The binder covered a largely hydrophobic surface of an HTH LytTR-type domain-containing protein, spanning the N-terminal strand, a neighboring helix and the loop leading into that helix. Every structure and effect reported here came from a computed prediction of the interface, not from measurement.

Target sequence: MILLAGIQLGATEVEEFPLEEVNYVDLYNKTKNTKNGILQYHTNKGTFLALTTLEDARQFLEKYGFQSLDSVNVVNINAIKYIVEDPFSIKAYFQNGTYTSISKFKYKNLSHLDIPKKDRPD

Starting binder, a 121-residue nanobody: EVQLVESGGGVVQPGGSLRLSCAASGFTFRYSALYWYRQAAGIERELIASITYLGETNYVDSVKGRFTISRDNSENTMYLQMNSLRAEDTGLYYCAAGLAGVVVSVEGLYWGQGTLVTVSS

Folding the sequences together gives this model.
């Protein structure tokens, strides 16, 4: 089992969390102060912060069924519950009701997978 | 691509010293947690020293006071200074790195190919 360490959002101490609980990863700090922002590991048990780059995370996570679905995320494909497509956006939804974006370009690459599609979120 | 290349291993007499190096490339070294592991014949690979991105170090009891882990972020290189070597320190020494946060499991680390240290009289 792969274990990662991070600080849960709102906490002060480092905790361990299993990679299998991670739904998706994105940038925490969206300011223009740093290109090496803090990443958020979104899990069913909470969001964990880790100092790493999106590129390093992608390189590692790709080995475990994750893919970048837009320029700012890395998504556990096997954790996607369903996709919602509307004229303005494409979103991947997870069991806990959270979601992340899918670019139109990347959505074409998912068409061969049997991921449920819905008109509206649950 | 991630690469970790150990060097500095060799044959040394008991009481001697060696300095191991781990040259890293293909990832953001300064954000990575870094580790030295060793594997003696017939034994599982064991963690012996770690260093965080902030430079905080930890050691197993058997090497405390004799081994020093350090990192040079400007050279993307980690070191292990080994002093007062003993026969039981003989083994294959590996550097390892965690890229996506601090990987705390053996599974998920990136590994070098190892450098051999032999302590013999």

Numbering ran sequentially along each chain, not by an antibody scheme. At the start, the binder's CDR3 loop paired with the target strand at Leu3 and Ala5 and also reached Phe60 on the target helix. CDR1 met target Leu51, Thr52, Thr53, Asp56 and Gln59, while Tyr53 of CDR2 lay against target Leu51. Each design was made from and compared with the template, the highest-ranked binder up to that point.

## Design 1: Gly108

Changing glycine 108 to tyrosine in CDR3 ranked far lower. The glycine had only grazed target Ile2, Phe60 and Tyr64, and with tyrosine no reliable complex was predicted. There may have been too little room for a ring.

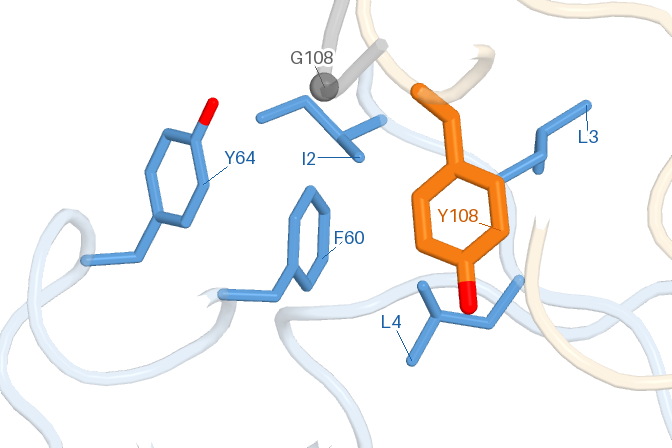
Glycine 108 to tyrosine, with the old residue in gray, the new one in orange and target residues, including Ile2, Phe60 and Tyr64, in blue. Dashes in these pictures mark polar contacts in a single prediction; the text follows the consensus of the predictions, so the two can differ.

## Design 2: Ala100 and Tyr110

Two CDR3 edits, alanine 100 to histidine and tyrosine 110 to lysine, were together strongly disfavored by the calculation. Both original residues had rested on target Phe60, and Ala100 had also touched target Ala57 and made a backbone hydrogen bond to target Tyr41. The binder's placement became uncertain, perhaps because polar side chains suited this nonpolar patch poorly, though neither edit was tested alone.

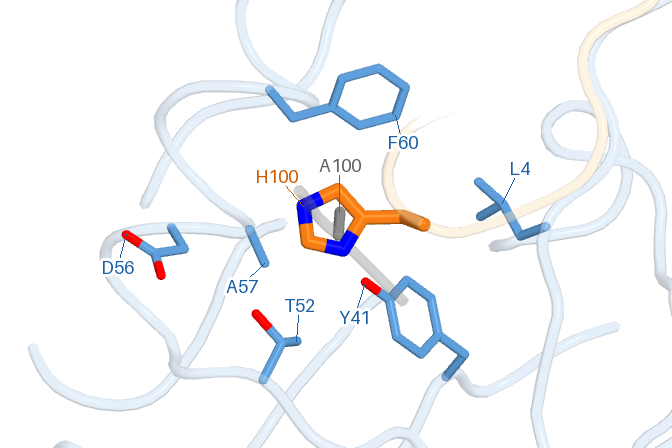
Alanine 100 to histidine, near target Tyr41, Ala57 and Phe60.

## Design 3: Val104

The CDR3 edit of valine 104 to phenylalanine ranked higher, and this design became the template. Val104 had paired its backbone with target Leu3 and lain against Leu3 and Glu16, whereas Phe104 made no consistent contact. Binder Val103 took over those interactions, and the backbone bond to target Ala5 passed from binder Val102 to Gly101. The pairing had thus slipped by one residue, which may have seated the loop better.

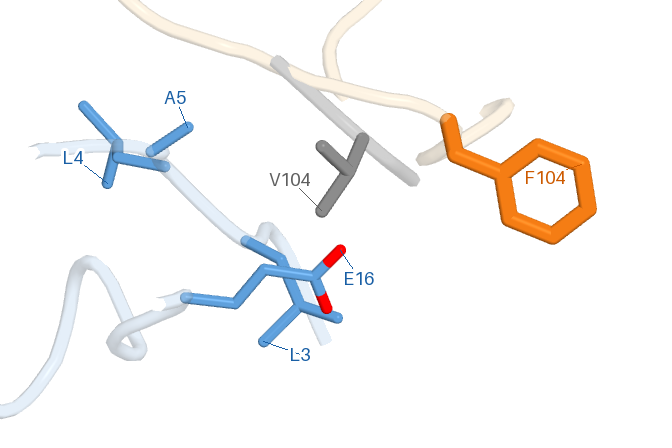
Valine 104 to phenylalanine, beside target Leu3, Leu4, Ala5 and Glu16.

## Design 4: Phe27

In CDR1, phenylalanine 27 to glycine ranked far below the new template. Phe27 had only brushed target Asp56, yet no dependable binding mode remained without it. This aromatic residue commonly anchors CDR1 to the nanobody core, so the loop may have lost its support.

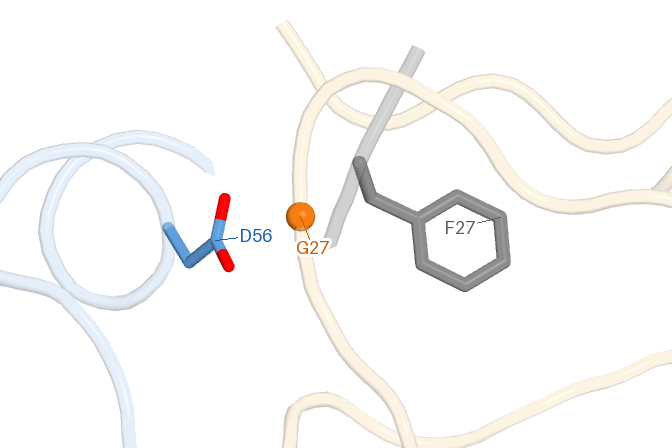
Phenylalanine 27 to glycine, with target Asp56.

## Design 5: Gly98 and Gly101

Glycine 98 to leucine with glycine 101 to serine, both in CDR3, ranked much lower. Gly98 had made no lasting target contact, while Gly101 had supplied the backbone bond to target Ala5. The predicted complex was unreliable, and this design alone could not show which added side chain was responsible.

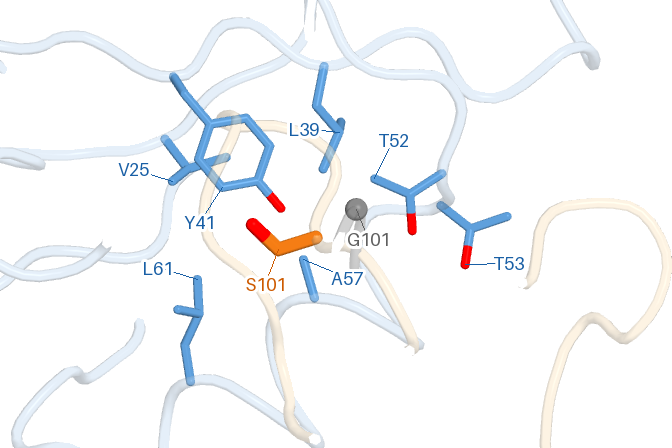
Glycine 101 to serine, overlaid on the template's pose, with target Tyr41, Thr52 and Ala57.

## Design 6: Thr28

Threonine 28 to lysine in CDR1 was heavily disfavored. Thr28 had sat against target Thr53 and hydrogen-bonded to target Asp56 through both backbone and side chain. Although lysine offered a charge complementary to the aspartate, the binder found no well-defined position, suggesting that the short hydroxyl's geometry mattered more.

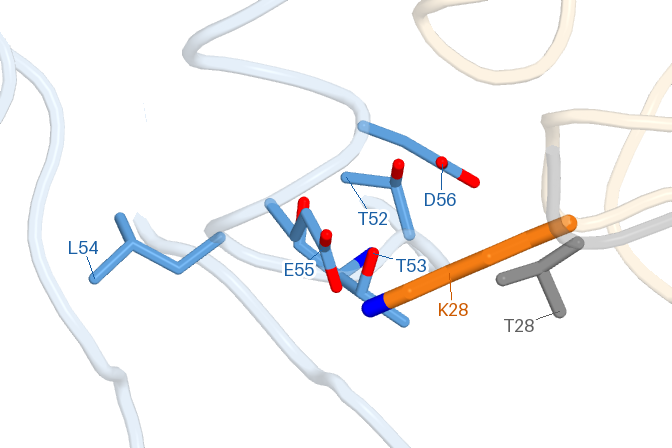
Threonine 28 to lysine, overlaid on the template's pose, near target Thr53, Glu55 and Asp56.

## Design 7: Ser32

With serine 32 changed to tyrosine in CDR1, the design ranked far lower and could not be placed with confidence. Ser32 had no persistent contact with the target, so lost contacts did not explain the result.

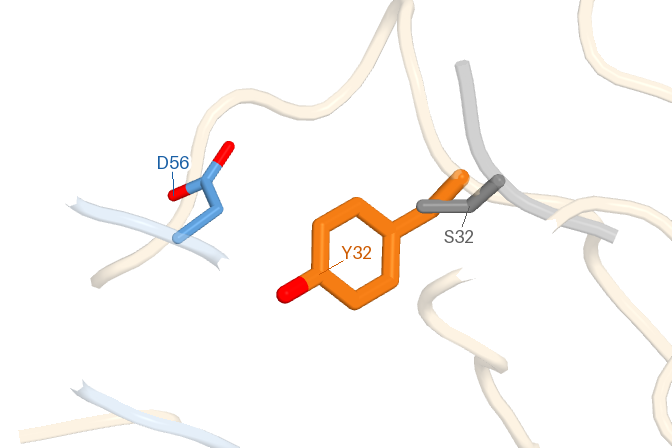
Serine 32 to tyrosine, with target Asp56.

## Design 8: Glu107 and Gly108

Combining glutamate 107 to aspartate with glycine 108 to leucine in CDR3 was strongly disfavored. Glu107 had leaned on target Ile2 and made a backbone hydrogen bond to target Tyr64, with Gly108 skimming the same area. No trustworthy arrangement emerged. Crowding at position 108 would agree with design 1, but the shorter acid could also have contributed.

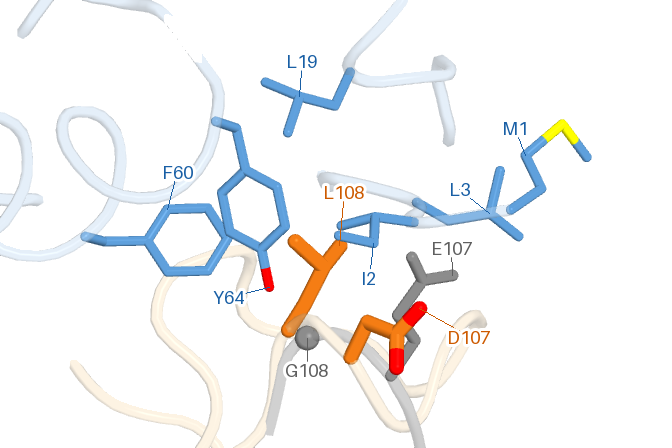
Glutamate 107 to aspartate and glycine 108 to leucine, overlaid on the template's pose, near target Ile2, Phe60 and Tyr64.

## Design 9: Tyr110

Tyrosine 110 to arginine, at the end of CDR3, ranked much lower. The tyrosine had lain against target Phe60, and its replacement left the binding mode unresolved. A flexible, charged side chain was probably a poor substitute for an aromatic ring there.

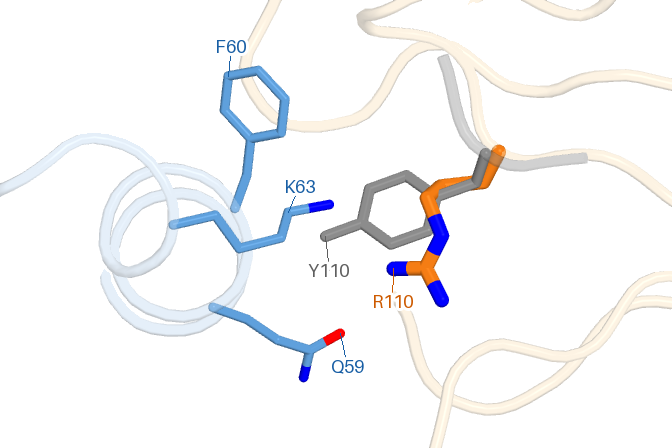
Tyrosine 110 to arginine, beside target Gln59, Phe60 and Lys63.

## Design 10: Glu107

The edit of glutamate 107 to phenylalanine ranked far below the template. Glu107 had touched the nonpolar target Ile2, but a hydrophobic ring in its place gave no reliable complex. The glutamate's flexibility, or its charge near the target's amino terminus, may have mattered.

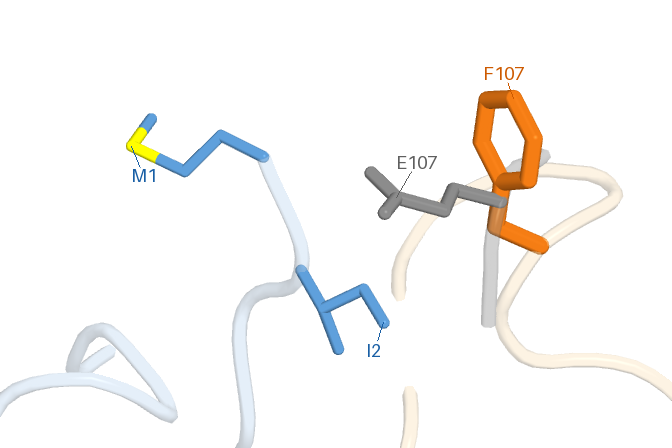
Glutamate 107 to phenylalanine, with target Met1 and Ile2.

## Design 11: Gly101 and Val103

Glycine 101 to methionine together with valine 103 to isoleucine was sharply disfavored by the calculation. These CDR3 positions had made the backbone bonds to target Ala5 and Leu3, respectively, and Val103 had nestled among target Leu3, Ala5 and Glu16. The binder's position became uncertain, possibly because extra bulk at either site pushed the paired strands apart.

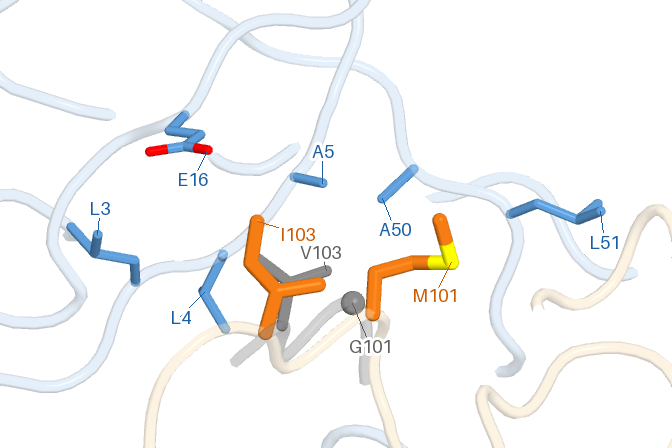
Glycine 101 to methionine and valine 103 to isoleucine, near target Leu3, Ala5, Glu16 and Ala50.

## Design 12: Thr28 and Gly101

A design carrying threonine 28 to tyrosine and glycine 101 to valine ranked far lower. The edits affected two separate anchors, the CDR1 bonds to target Asp56 and the CDR3 bond to target Ala5, and no convincing complex was predicted. Either the loss of the short hydroxyl or a branched side chain at the strand pairing could have been the cause.

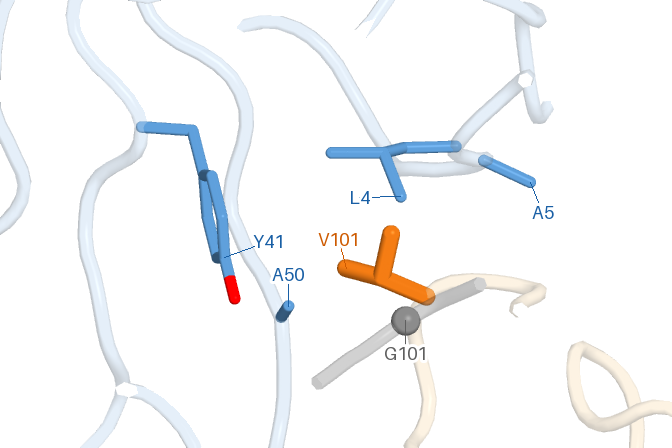
Glycine 101 to valine, among target Leu4, Ala5, Tyr41 and Ala50.

## Design 13: Ala33 and Gly101

Alanine 33 to asparagine in CDR1, with glycine 101 to serine in CDR3, ranked far higher, and both edits joined Phe104 in the template. Ser101 kept the backbone bond to target Ala5 and added contact with target Thr52, a plausible partner for a small polar side chain. Binder Leu99 gained contact with target Phe60, while binder Ala100 let go of target Tyr41, Ala57 and Phe60.

Position 33 had no consistent target contact before or after, but an indirect effect remained possible, so neither edit could be credited alone. The result suggested that Leu98 had been the liability in design 5, unless Ser101 depended on Asn33.

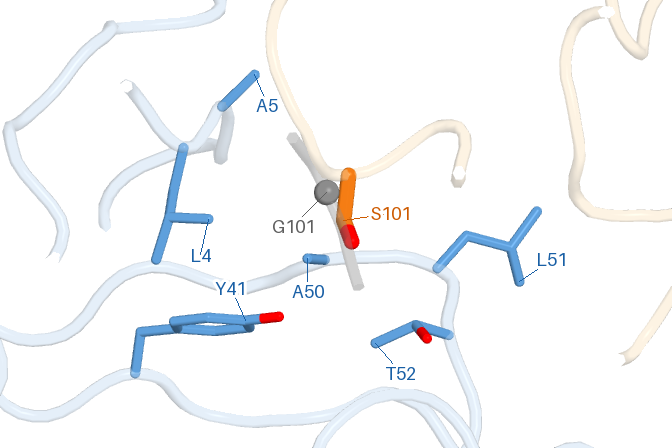
Glycine 101 to serine, near target Ala5, Tyr41 and Thr52.

## Design 14: Tyr110

Tyrosine 110 to glycine was strongly disfavored relative to the updated template. The ring's contact with target Phe60 gave way to a glancing touch on target Lys63. Binder Leu109 moved onto Phe60 and the backbone of binder Gly108 bonded to Lys63, while target Thr52 traded binder Tyr31 and Ser101 for Leu99. As in design 9, the aromatic ring appeared hard to replace.

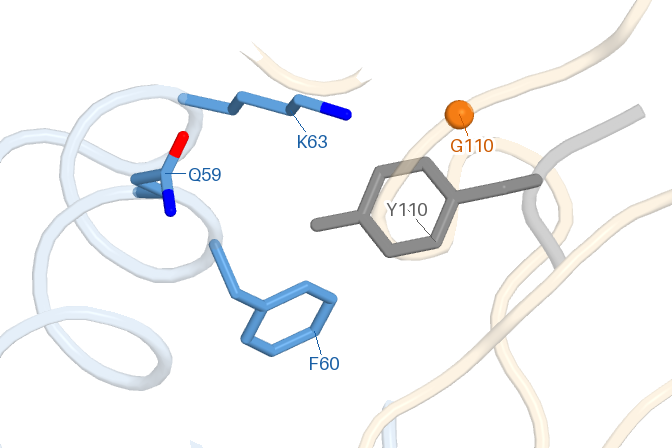
Tyrosine 110 to glycine, beside target Gln59, Phe60 and Lys63.

## Design 15: Arg30

Arginine 30 to glutamate in CDR1 left the ranking essentially unchanged, and the template kept its arginine. A hydrogen bond to target Asn36 disappeared. At target Thr52, binder Tyr31 lost contact and binder Ser101 exchanged packing for a hydrogen bond. Tolerance of a charge reversal suggested that the Asn36 bond contributed little, or that the new bond offset its loss.

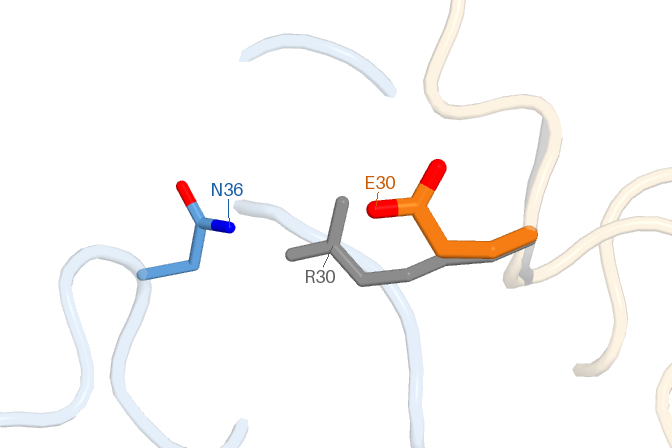
Arginine 30 to glutamate, with target Asn36.

## Design 16: Glu107

Changing glutamate 107 to isoleucine ranked much lower. Glu107 had still rested on target Ile2, and with isoleucine the binder could not be reliably positioned. Together with design 10, this implied that hydrophobicity could not stand in for the long acidic side chain.

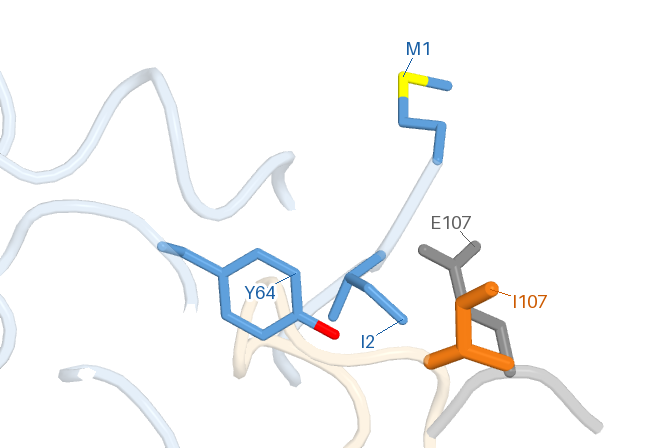
Glutamate 107 to isoleucine, overlaid on the template's pose, near target Met1, Ile2 and Tyr64.

## Design 17: Ser105

Serine 105 to tyrosine in CDR3 was heavily disfavored by the calculation. Ser105 had made only marginal contact with target Ile2, too little to explain why the predicted complex became unreliable. A large ring may have disturbed the loop's shape.

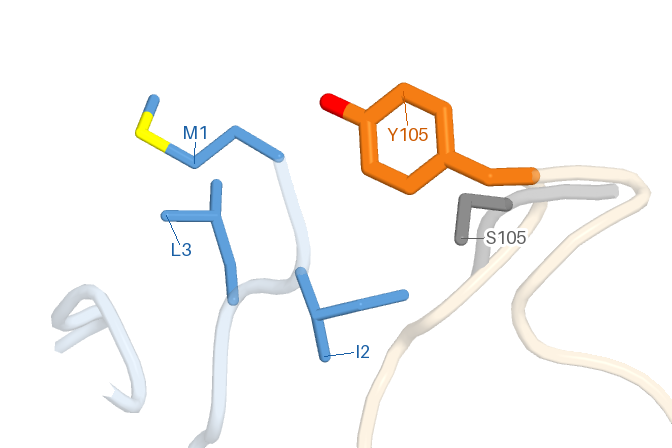
Serine 105 to tyrosine, overlaid on the template's pose, near target Met1, Ile2 and Leu3.

## Design 18: Tyr31 and Val103

Tyrosine 31 to serine in CDR1, paired with valine 103 to phenylalanine in CDR3, ranked far lower. Tyr31 had covered target Leu51, Thr52 and Thr53, and Val103 had fitted against target Leu3, Leu4, Ala5 and Glu16. No clear binding mode remained, which could have reflected lost packing at the first site, crowding at the second, or both.

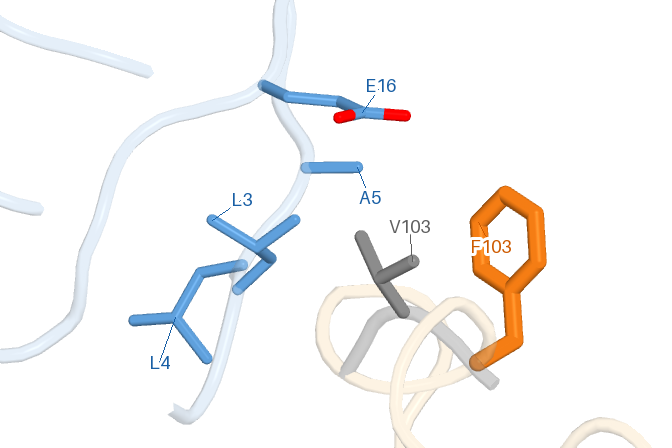
Valine 103 to phenylalanine, beside target Leu3, Leu4, Ala5 and Glu16.

## What the predictions favored

Design 13 was the best overall and ranked far higher than the starting binder. It carried alanine 33 to asparagine, glycine 101 to serine and valine 104 to phenylalanine, and its interface was predicted with confidence.

Final sequence: EVQLVESGGGVVQPGGSLRLSCAASGFTFRYSNLYWYRQAAGIERELIASITYLGETNYVDSVKGRFTISRDNSENTMYLQMNSLRAEDTGLYYCAAGLASVVFSVEGLYWGQGTLVTVSS

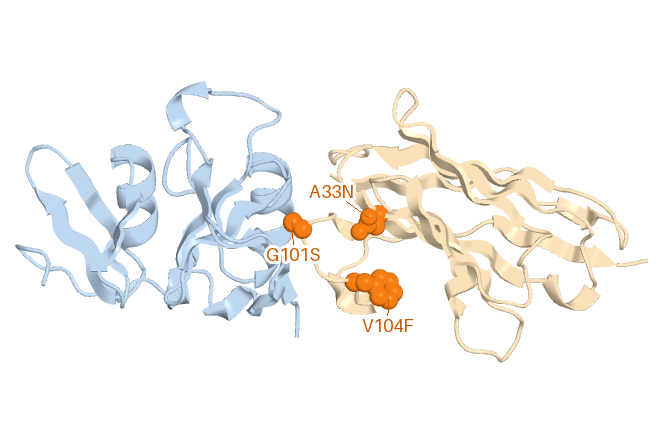
The whole final complex, with the target in pale blue, the binder in pale orange and the side chains that differ from the start as orange spheres.

The predictions favored a CDR3 that paired its backbone with the target strand, through a small residue at 101 opposite target Ala5 and valine at 103 opposite target Leu3. Serine at 101 was favored in combination with Asn33, and Phe104 seemed to help indirectly by shifting the pairing. Target Phe60 was best covered by binder Leu99, Val102 and an aromatic ring at 110, and target Ile2 by glutamate at 107. Elsewhere, the favored binder offered the short hydroxyl of Thr28 to target Asp56 and laid Tyr31 and Tyr53 on the target loop around Leu51, while position 30 tolerated either charge.

The calculation disfavored removing the binder's rings at 27 or 110, placing lysine at 28, making 107 hydrophobic, or putting tyrosine in place of the small residues at 32, 105 or 108, even though those three had little or no target contact. Bulkier residues at 98, 100 and 103, and methionine or valine at 101, also appeared best avoided, although that evidence came only from paired edits.